Antibody Fv designs against the toxin HigB-2

A tryptophan on a helix is the most distinctive residue of this site on HigB-2, a bacterial toxin. Around it lie prolines, aliphatic side chains and charged loop residues, and a second helical stretch carries several acids. All structures and binding outcomes here come from a model, and none is a measurement.

Target: MALYTFIELPPFESLRDELFDDQGYSELQYHLLEHPESGVVIPGTGGCRKLRWSVNGKGKRGGARVIYFLRLAQGHIVMIAAYGKGERDDLPRSWLKRIKEAYEHEQNQKSR

Starting Fv: VH: QVQLQQSDAELVKPGASVKISCKASGYTFTNAKIHWVKQKPEQGLEWIGYISLEKGETKYNEKFKGKATLTADKSSSTAYMQLNSLTSEDSAVYFCKMFKGNYWGQGTTLTVSS VL: DIVMTQSQKFMSTSLGNRVSVTCKASQNIMNVLAWFQQKPGQSPKTLIYSASNRHSGVPDRFTGSGSGTDFTLTINNVQSEDLAEYFCQQSMSYPYTFGGGTKLEIK

Predicted complex (target, then binder):
Amino acid sequence: MALYTFIELPPFESLRDELFDDQGYSELQYHLLEHPESGVVIPGTGGCRKLRWSVNGKGKRGGARVIYFLRLAQGHIVMIAAYGKGERDDLPRSWLKRIKEAYEHEQNQKSR
Amino acid sequence: QVQLQQSDAELVKPGASVKISCKASGYTFTNAKIHWVKQKPEQGLEWIGYISLEKGETKYNEKFKGKATLTADKSSSTAYMQLNSLTSEDSAVYFCKMFKGNYWGQGTTLTVSS
Amino acid sequence: DIVMTQSQKFMSTSLGNRVSVTCKASQNIMNVLAWFQQKPGQSPKTLIYSASNRHSGVPDRFTGSGSGTDFTLTINNVQSEDLAEYFCQQSMSYPYTFGGGTKLEIK
């Protein structure tokens, strides 16, 4: 198992606490450590993934969508957003692409 | 119930440094992040950055890099913000907060007076 | 940086009335917006998160609406304790930014 670091982007930080308690979030992280590619690639985003996830503590309606991407060479799992099933339409693909590109640009500048 | 207790008001001279504390208690989650916010009446609210109490990871508003340094003591669940090279522009009320829930510290008034 | 604009700096109303505080983002922030209430001499208090969800303990006369760039906090049946300044904040991207605030006065 590769060691990964979770990087939480601002929308994820703001939305995570609405969906997950600490144990629920830890379970999501553990799953992604073991199965980082389990989310379905969202076309047109340059590699963002959407993972469907069960949310403990919310129970019966307990589906969540988690949006993330991978930087496998750097060992990063980058968390973009989370929202409840049926809470909203899919996030705009062009926005997801821009977020990923902006993060990668910033990281390339740091490594230089 | 989560509580954020900040250190007392400070009166300091220009050029000095100050270290403001924010002690968190009553929370049950890991990776708690303490955010810092500056408030001046005529300039409104400004986000300074955050620090993770567990990991010590930081993020800064570029405007405050070099001015503010965020640290944490995991064993006491306390976050610190050091402000350097103080000027009158640093006079403000500084708040710590957690995003989870409605948890703001009571504020620490910093007055920089020559 | 995302600029958050509250065009109404001051508002005055009477008890029982309905008021709306507006907030505009300089770019699309989806629903990643919060509203805060700050009474004189106090710390801010979260009223609304994710544009429309009331925080625990907030009276249902406070409602939030909007998405994208245009957001509204509506206060129905204004009470004397609603005398405060109201701020919006985006947390879509760093740095997090706040609106300039709207001070509500009760006649």

Binder residues carry the prefix H: (heavy chain) or L: (light chain), and target residues have none. Numbering runs sequentially along each chain.

At the start, L:M30 rests against L91 and W95, L:M92 against P11, and L:Y94 against P10. L:S91 hydrogen-bonds to S14, while L:S50 hydrogen-bonds to E18 and L:Y49 lies against it. H:K100 lies against D17 and forms a salt bridge with D22. The starting design is the first running best.

Variant 1. With T to R at position H:30, predicted binding is about equal to that of the running best. This CDR-H1 threonine only grazes D22, and the arginine finds no lasting partner despite its complementary charge. Elsewhere, H:F99 gains contact with S14 and L:S91 loses its backbone hydrogen bond to that residue. The mutation is not kept.

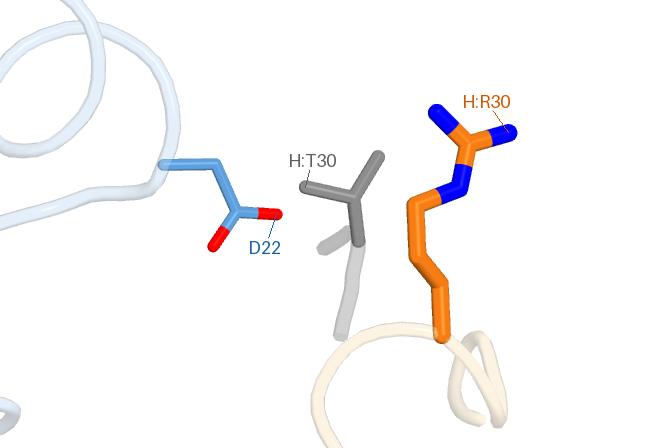
T to R at position H:30 near D22, with the old side chain in gray, the new one in orange and target residues in blue. Only one of the repeated predictions is pictured each time, with dashes for its possible hydrogen bonds; the text goes by what most predictions agree on, which may be fewer bonds.

Variant 2. S to F at position L:50 is compared with the running best, and its computed binding is judged worse. The CDR-L2 serine hydrogen-bonds to E18, whereas the variant cannot be placed reliably on the target. Phenylalanine has no donor to offer a carboxylate and may be too bulky here. Serine stays.

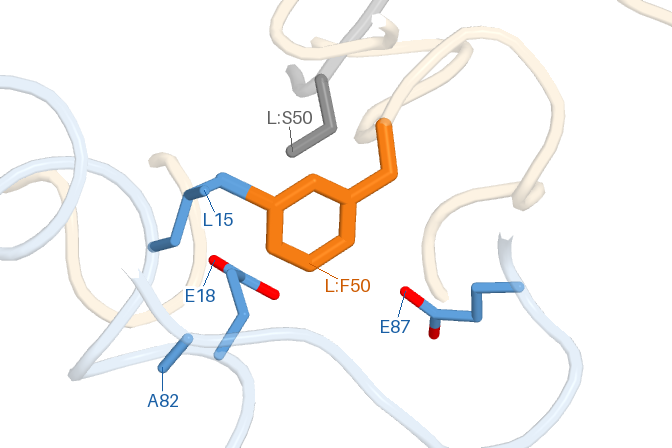
S to F at position L:50, with L15, E18, A82 and E87.

Variant 3. K to F at position H:33, with S to D at position L:93, is a predicted loss for binding. The CDR-H1 lysine brushes E13 and the CDR-L3 serine brushes P10. The variant's placement is uncertain, so its contacts cannot show which mutation matters. Neither is kept.

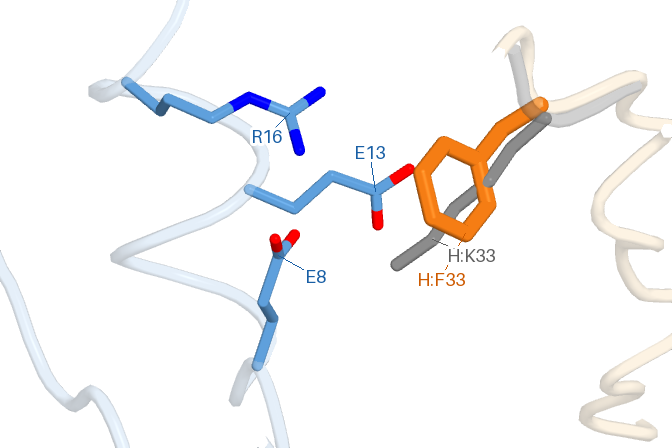
K to F at position H:33 near E8, E13 and R16, with the variant laid onto the earlier design's pose.

Variant 4. For F to M at position H:29, with K to L at position H:33, modelled binding is likely worse than that of the running best. The original residues make only glancing contact with D22 and E13 respectively, and no dependable pose emerges after the change. Removing a positive charge near E13 is one possible cause, though the methionine may contribute. Both are dropped.

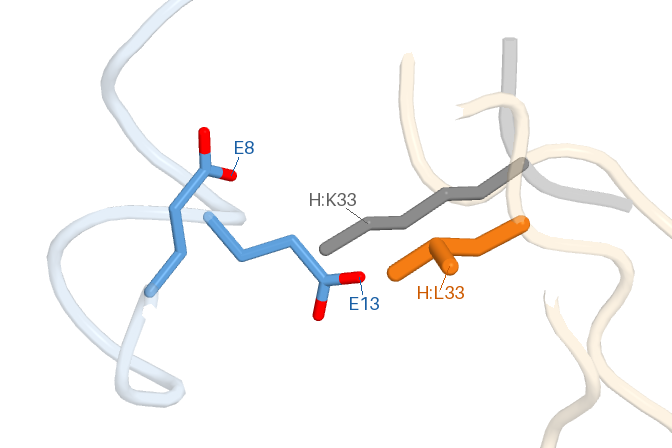
K to L at position H:33, with E8 and E13.

Variant 5. The variant with Y to P at position L:96 is judged worse in predicted binding. The tyrosine sits lightly against P10, E13 and S14, and the proline version has no trustworthy placement. Proline removes the aromatic ring and restricts the backbone, either of which could unsettle CDR-L3. It is not kept.

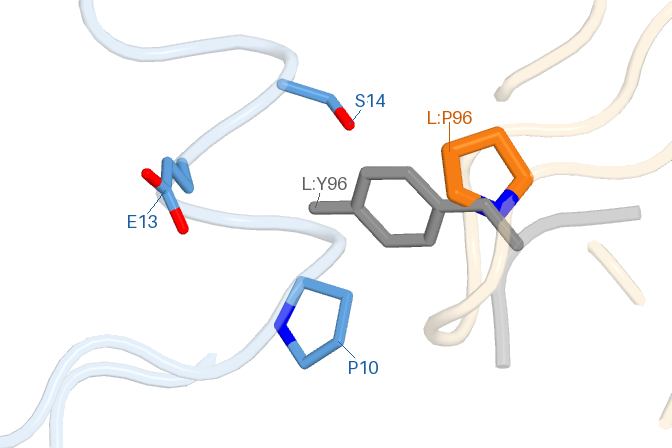
Y to P at position L:96, with P10, E13 and S14.

Variant 6. K to F at position H:33, now alone, is a computed loss for binding. The pose is again uncertain, but this mutation evidently suffices to do harm without the aspartate of variant 3. A large nonpolar side chain probably suits the surroundings of E13 poorly. Lysine stays.

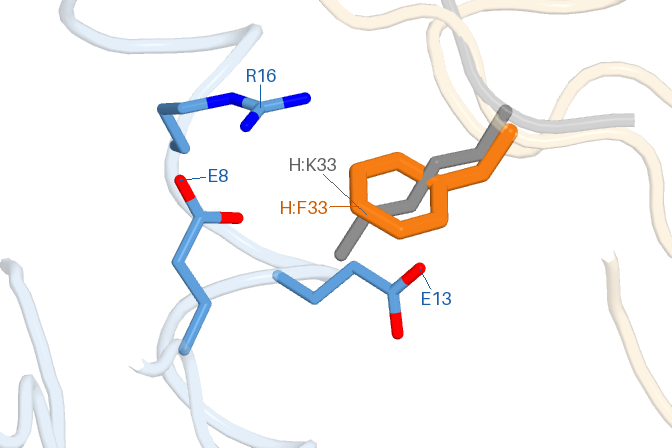
K to F at position H:33, with E8, E13 and R16.

Variant 7. With K to N at position H:33 and K to R at position H:100, predicted binding roughly matches that of the running best. Arginine preserves the CDR-H3 charge that faces D17 and D22, and asparagine keeps the position near E13 polar. The tie hints that losing the H:33 charge is not always costly, but the pose is too uncertain to confirm any contact. Neither mutation is kept.

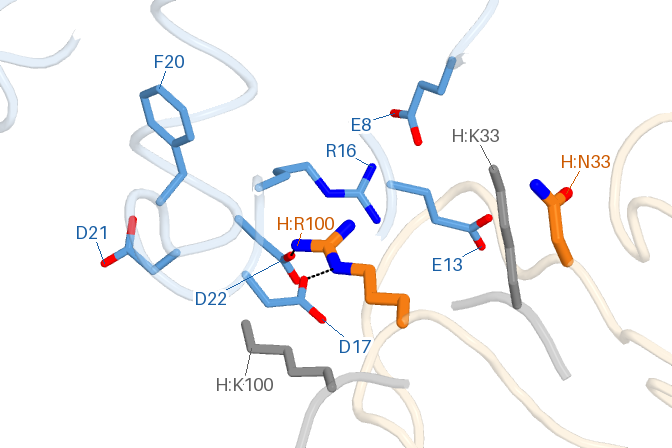
K to R at position H:100 and K to N at position H:33, with target residues including E13, R16, D17 and D22.

Variant 8. S to W at position L:93, with Y to F at position L:96, is judged far better in modelled binding. Where serine hardly reached P10, tryptophan lies against L9, P10 and I99. L:F96 settles onto P10, which the tyrosine only skimmed. Covering this nonpolar patch with rings plausibly explains the gain, although neither mutation is tested alone. The pose also shifts: H:F99 meets S14, while H:K100 leaves D17 and approaches the like-charged R16. L:Y49 loses E18, and L:S91 loses its backbone hydrogen bond to S14. The variant becomes the running best.

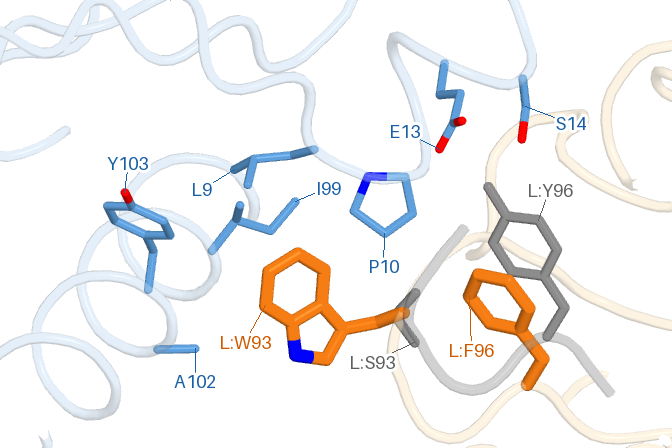
S to W at position L:93 and Y to F at position L:96, with target residues including L9, P10, I99, A102 and Y103.

Variant 9. V to F at position L:32 is predicted to be about binding-neutral. The CDR-L1 valine touches P11 and L15, and phenylalanine extends that reach to L91 and W95. The pose moves, bringing hydrogen bonds from H:K33 to the E8 backbone and from H:H35 to E13. However, L:M30 loses L91, L:S50 loses E18 and L:M92 loses P11, so the gains and losses appear to cancel. Valine stays.

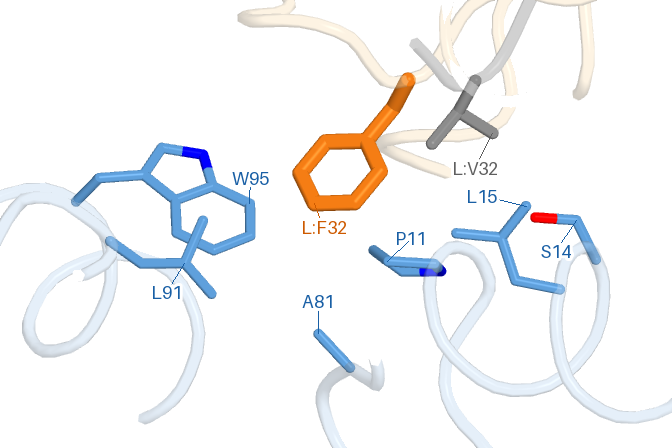
V to F at position L:32, with target residues including P11, L15, L91 and W95.

Variant 10. For K to N at position H:33, with Y to S at position L:94, computed binding is far worse than that of the running best. By now H:K33 forms a salt bridge with E13, and L:Y94 still rests on P10. The mutations remove both the charge and the ring, and the variant cannot be placed with confidence. Either loss could matter, since the asparagine of variant 7 was tried before this bridge formed. Both are dropped.

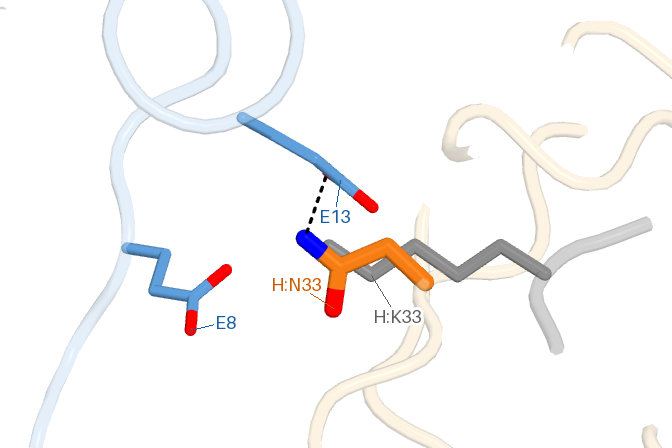
K to N at position H:33, with E8 and E13.

Variant 11. M to Q at position L:30, with M to Y at position L:92, is judged far worse in predicted binding. Glutamine trades the methionine's contact with L91 for one with R88, forming no salt bridge. Tyrosine touches P11 and W95, just as its predecessor does. Losing L91 may contribute, but these modest changes do not explain so large a drop. Neither is kept.

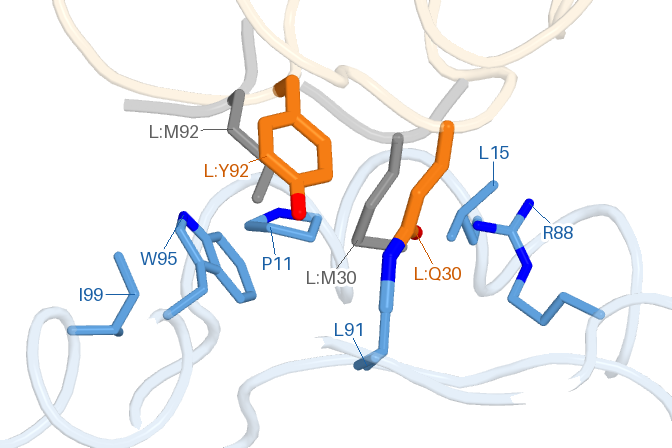
M to Q at position L:30 and M to Y at position L:92, with target residues including P11, R88, L91 and W95.

Variant 12. M to E at position L:30, with Y to T at position L:49, is a modelled gain for binding. Glutamate keeps the contact with L91, adds P92 and W95, and forms a salt bridge with R88. The framework threonine hydrogen-bonds to E18, where the tyrosine had no stable contact left. Elsewhere, H:K100 touches D17 and bridges to D22, and L:N53 meets E18, while L:V32 loses L15 and L:M92 loses P11. Both mutations plausibly help, but their shares cannot be separated. This is the new running best.

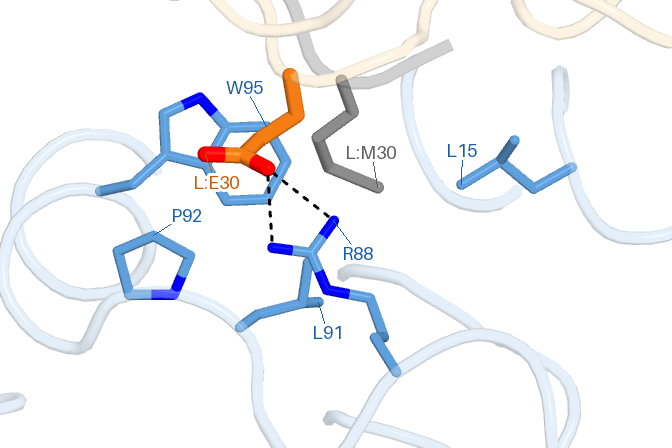
M to E at position L:30, with L15, R88, L91, P92 and W95.

Variant 13. With E to D at position L:30, predicted binding is far worse than that of the running best. Aspartate retains the R88 salt bridge and the W95 contact but no longer reaches L91 or P92. L:N28 also loses its backbone hydrogen bond to W95, although L:M92 regains P11. Charge alone therefore seems insufficient: glutamate's extra methylene probably lets it pair with R88 while covering the neighboring loop. Glutamate stays.

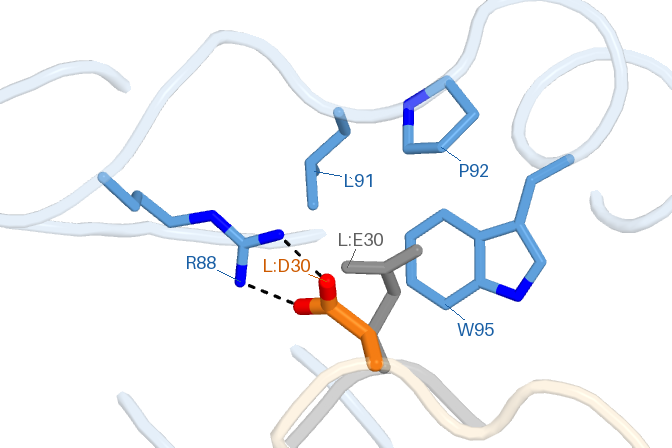
E to D at position L:30, with R88, L91, P92 and W95.

Variant 14. The variant with N to K at position L:53 is judged better in computed binding. The CDR-L2 asparagine touches E18 and hydrogen-bonds to it. Lysine gives up that bond but stays against E18 and forms a salt bridge with E87. A long, positive side chain appears well suited to these two acids. It is carried forward in the running best.

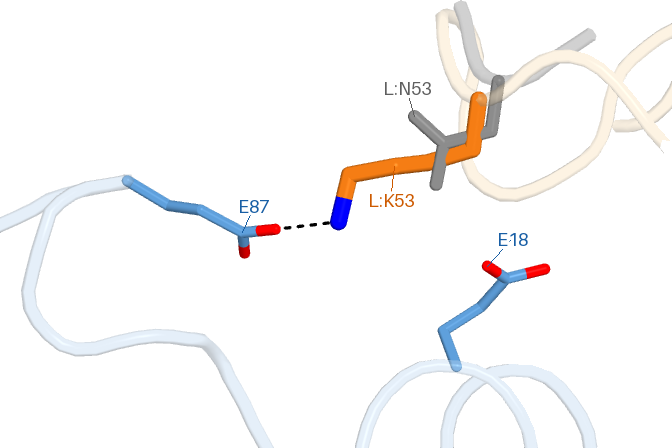
N to K at position L:53, with E18 and E87.

Variant 15. A to P at position H:32 is expected to be roughly binding-neutral. Neither residue makes lasting contact with the target, which fits the lack of effect. Alanine stays.

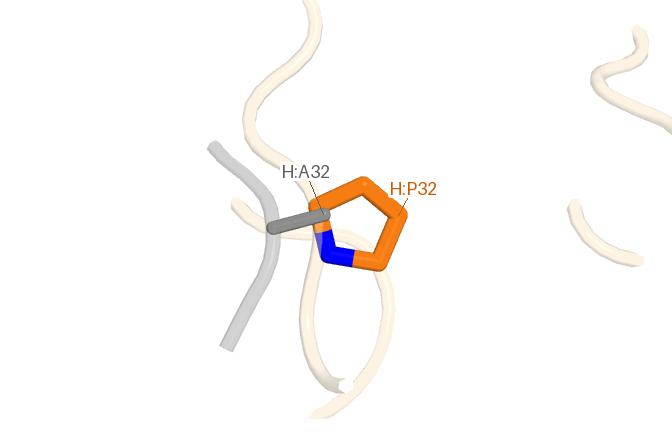
A to P at position H:32, with no target residue close enough to be drawn.

The best design overall is variant 14, with a confidently modelled interface and far better predicted binding than the start. Its mutations all lie in the light chain, giving L:E30, L:T49, L:K53, L:W93 and L:F96.

Final Fv: VH: QVQLQQSDAELVKPGASVKISCKASGYTFTNAKIHWVKQKPEQGLEWIGYISLEKGETKYNEKFKGKATLTADKSSSTAYMQLNSLTSEDSAVYFCKMFKGNYWGQGTTLTVSS VL: DIVMTQSQKFMSTSLGNRVSVTCKASQNIENVLAWFQQKPGQSPKTLITSASKRHSGVPDRFTGSGSGTDFTLTINNVQSEDLAEYFCQQSMWYPFTFGGGTKLEIK

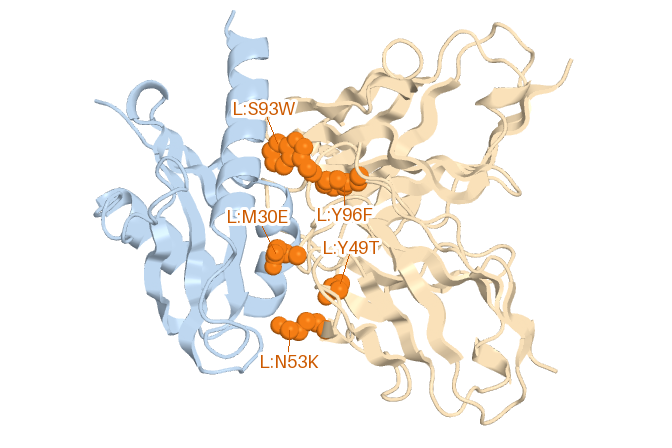
The whole final complex, with the target in pale blue, the binder in pale orange and side chains that differ from the start as orange spheres.

The predictions favor aromatic rings in CDR-L3 over the target's nonpolar patch. In the final model, L:W93 covers L9, P10, I99, A102 and Y103, while L:Y94 and L:F96 rest on P10. Nearby, L:V32 touches P11 and L:M92 touches W95 and I99. At L:30 the preference is for glutamate, long enough to lie against L91, P92 and W95 while pairing with R88. The adjacent L:N28 makes backbone hydrogen bonds with W95 and R98.

Opposite the target's acids, the models favor lysines and small hydrogen-bond donors. L:K53 pairs with E87, H:K33 with E13, and H:K100 with D17 and D22, despite the nearby R16. The untested H:K59 pairs with E106. L:T49 hydrogen-bonds to E18 and L:S91 to S14.

The predictions argue against phenylalanine at H:33 or L:50, proline at L:96 and aspartate at L:30. Leucine at H:33, serine at L:94, glutamine at L:30 and tyrosine at L:92 are also suspect, though each was tried only alongside another mutation. Extra bulk at L:32 and the changes at H:30 and H:32 bring no clear predicted benefit.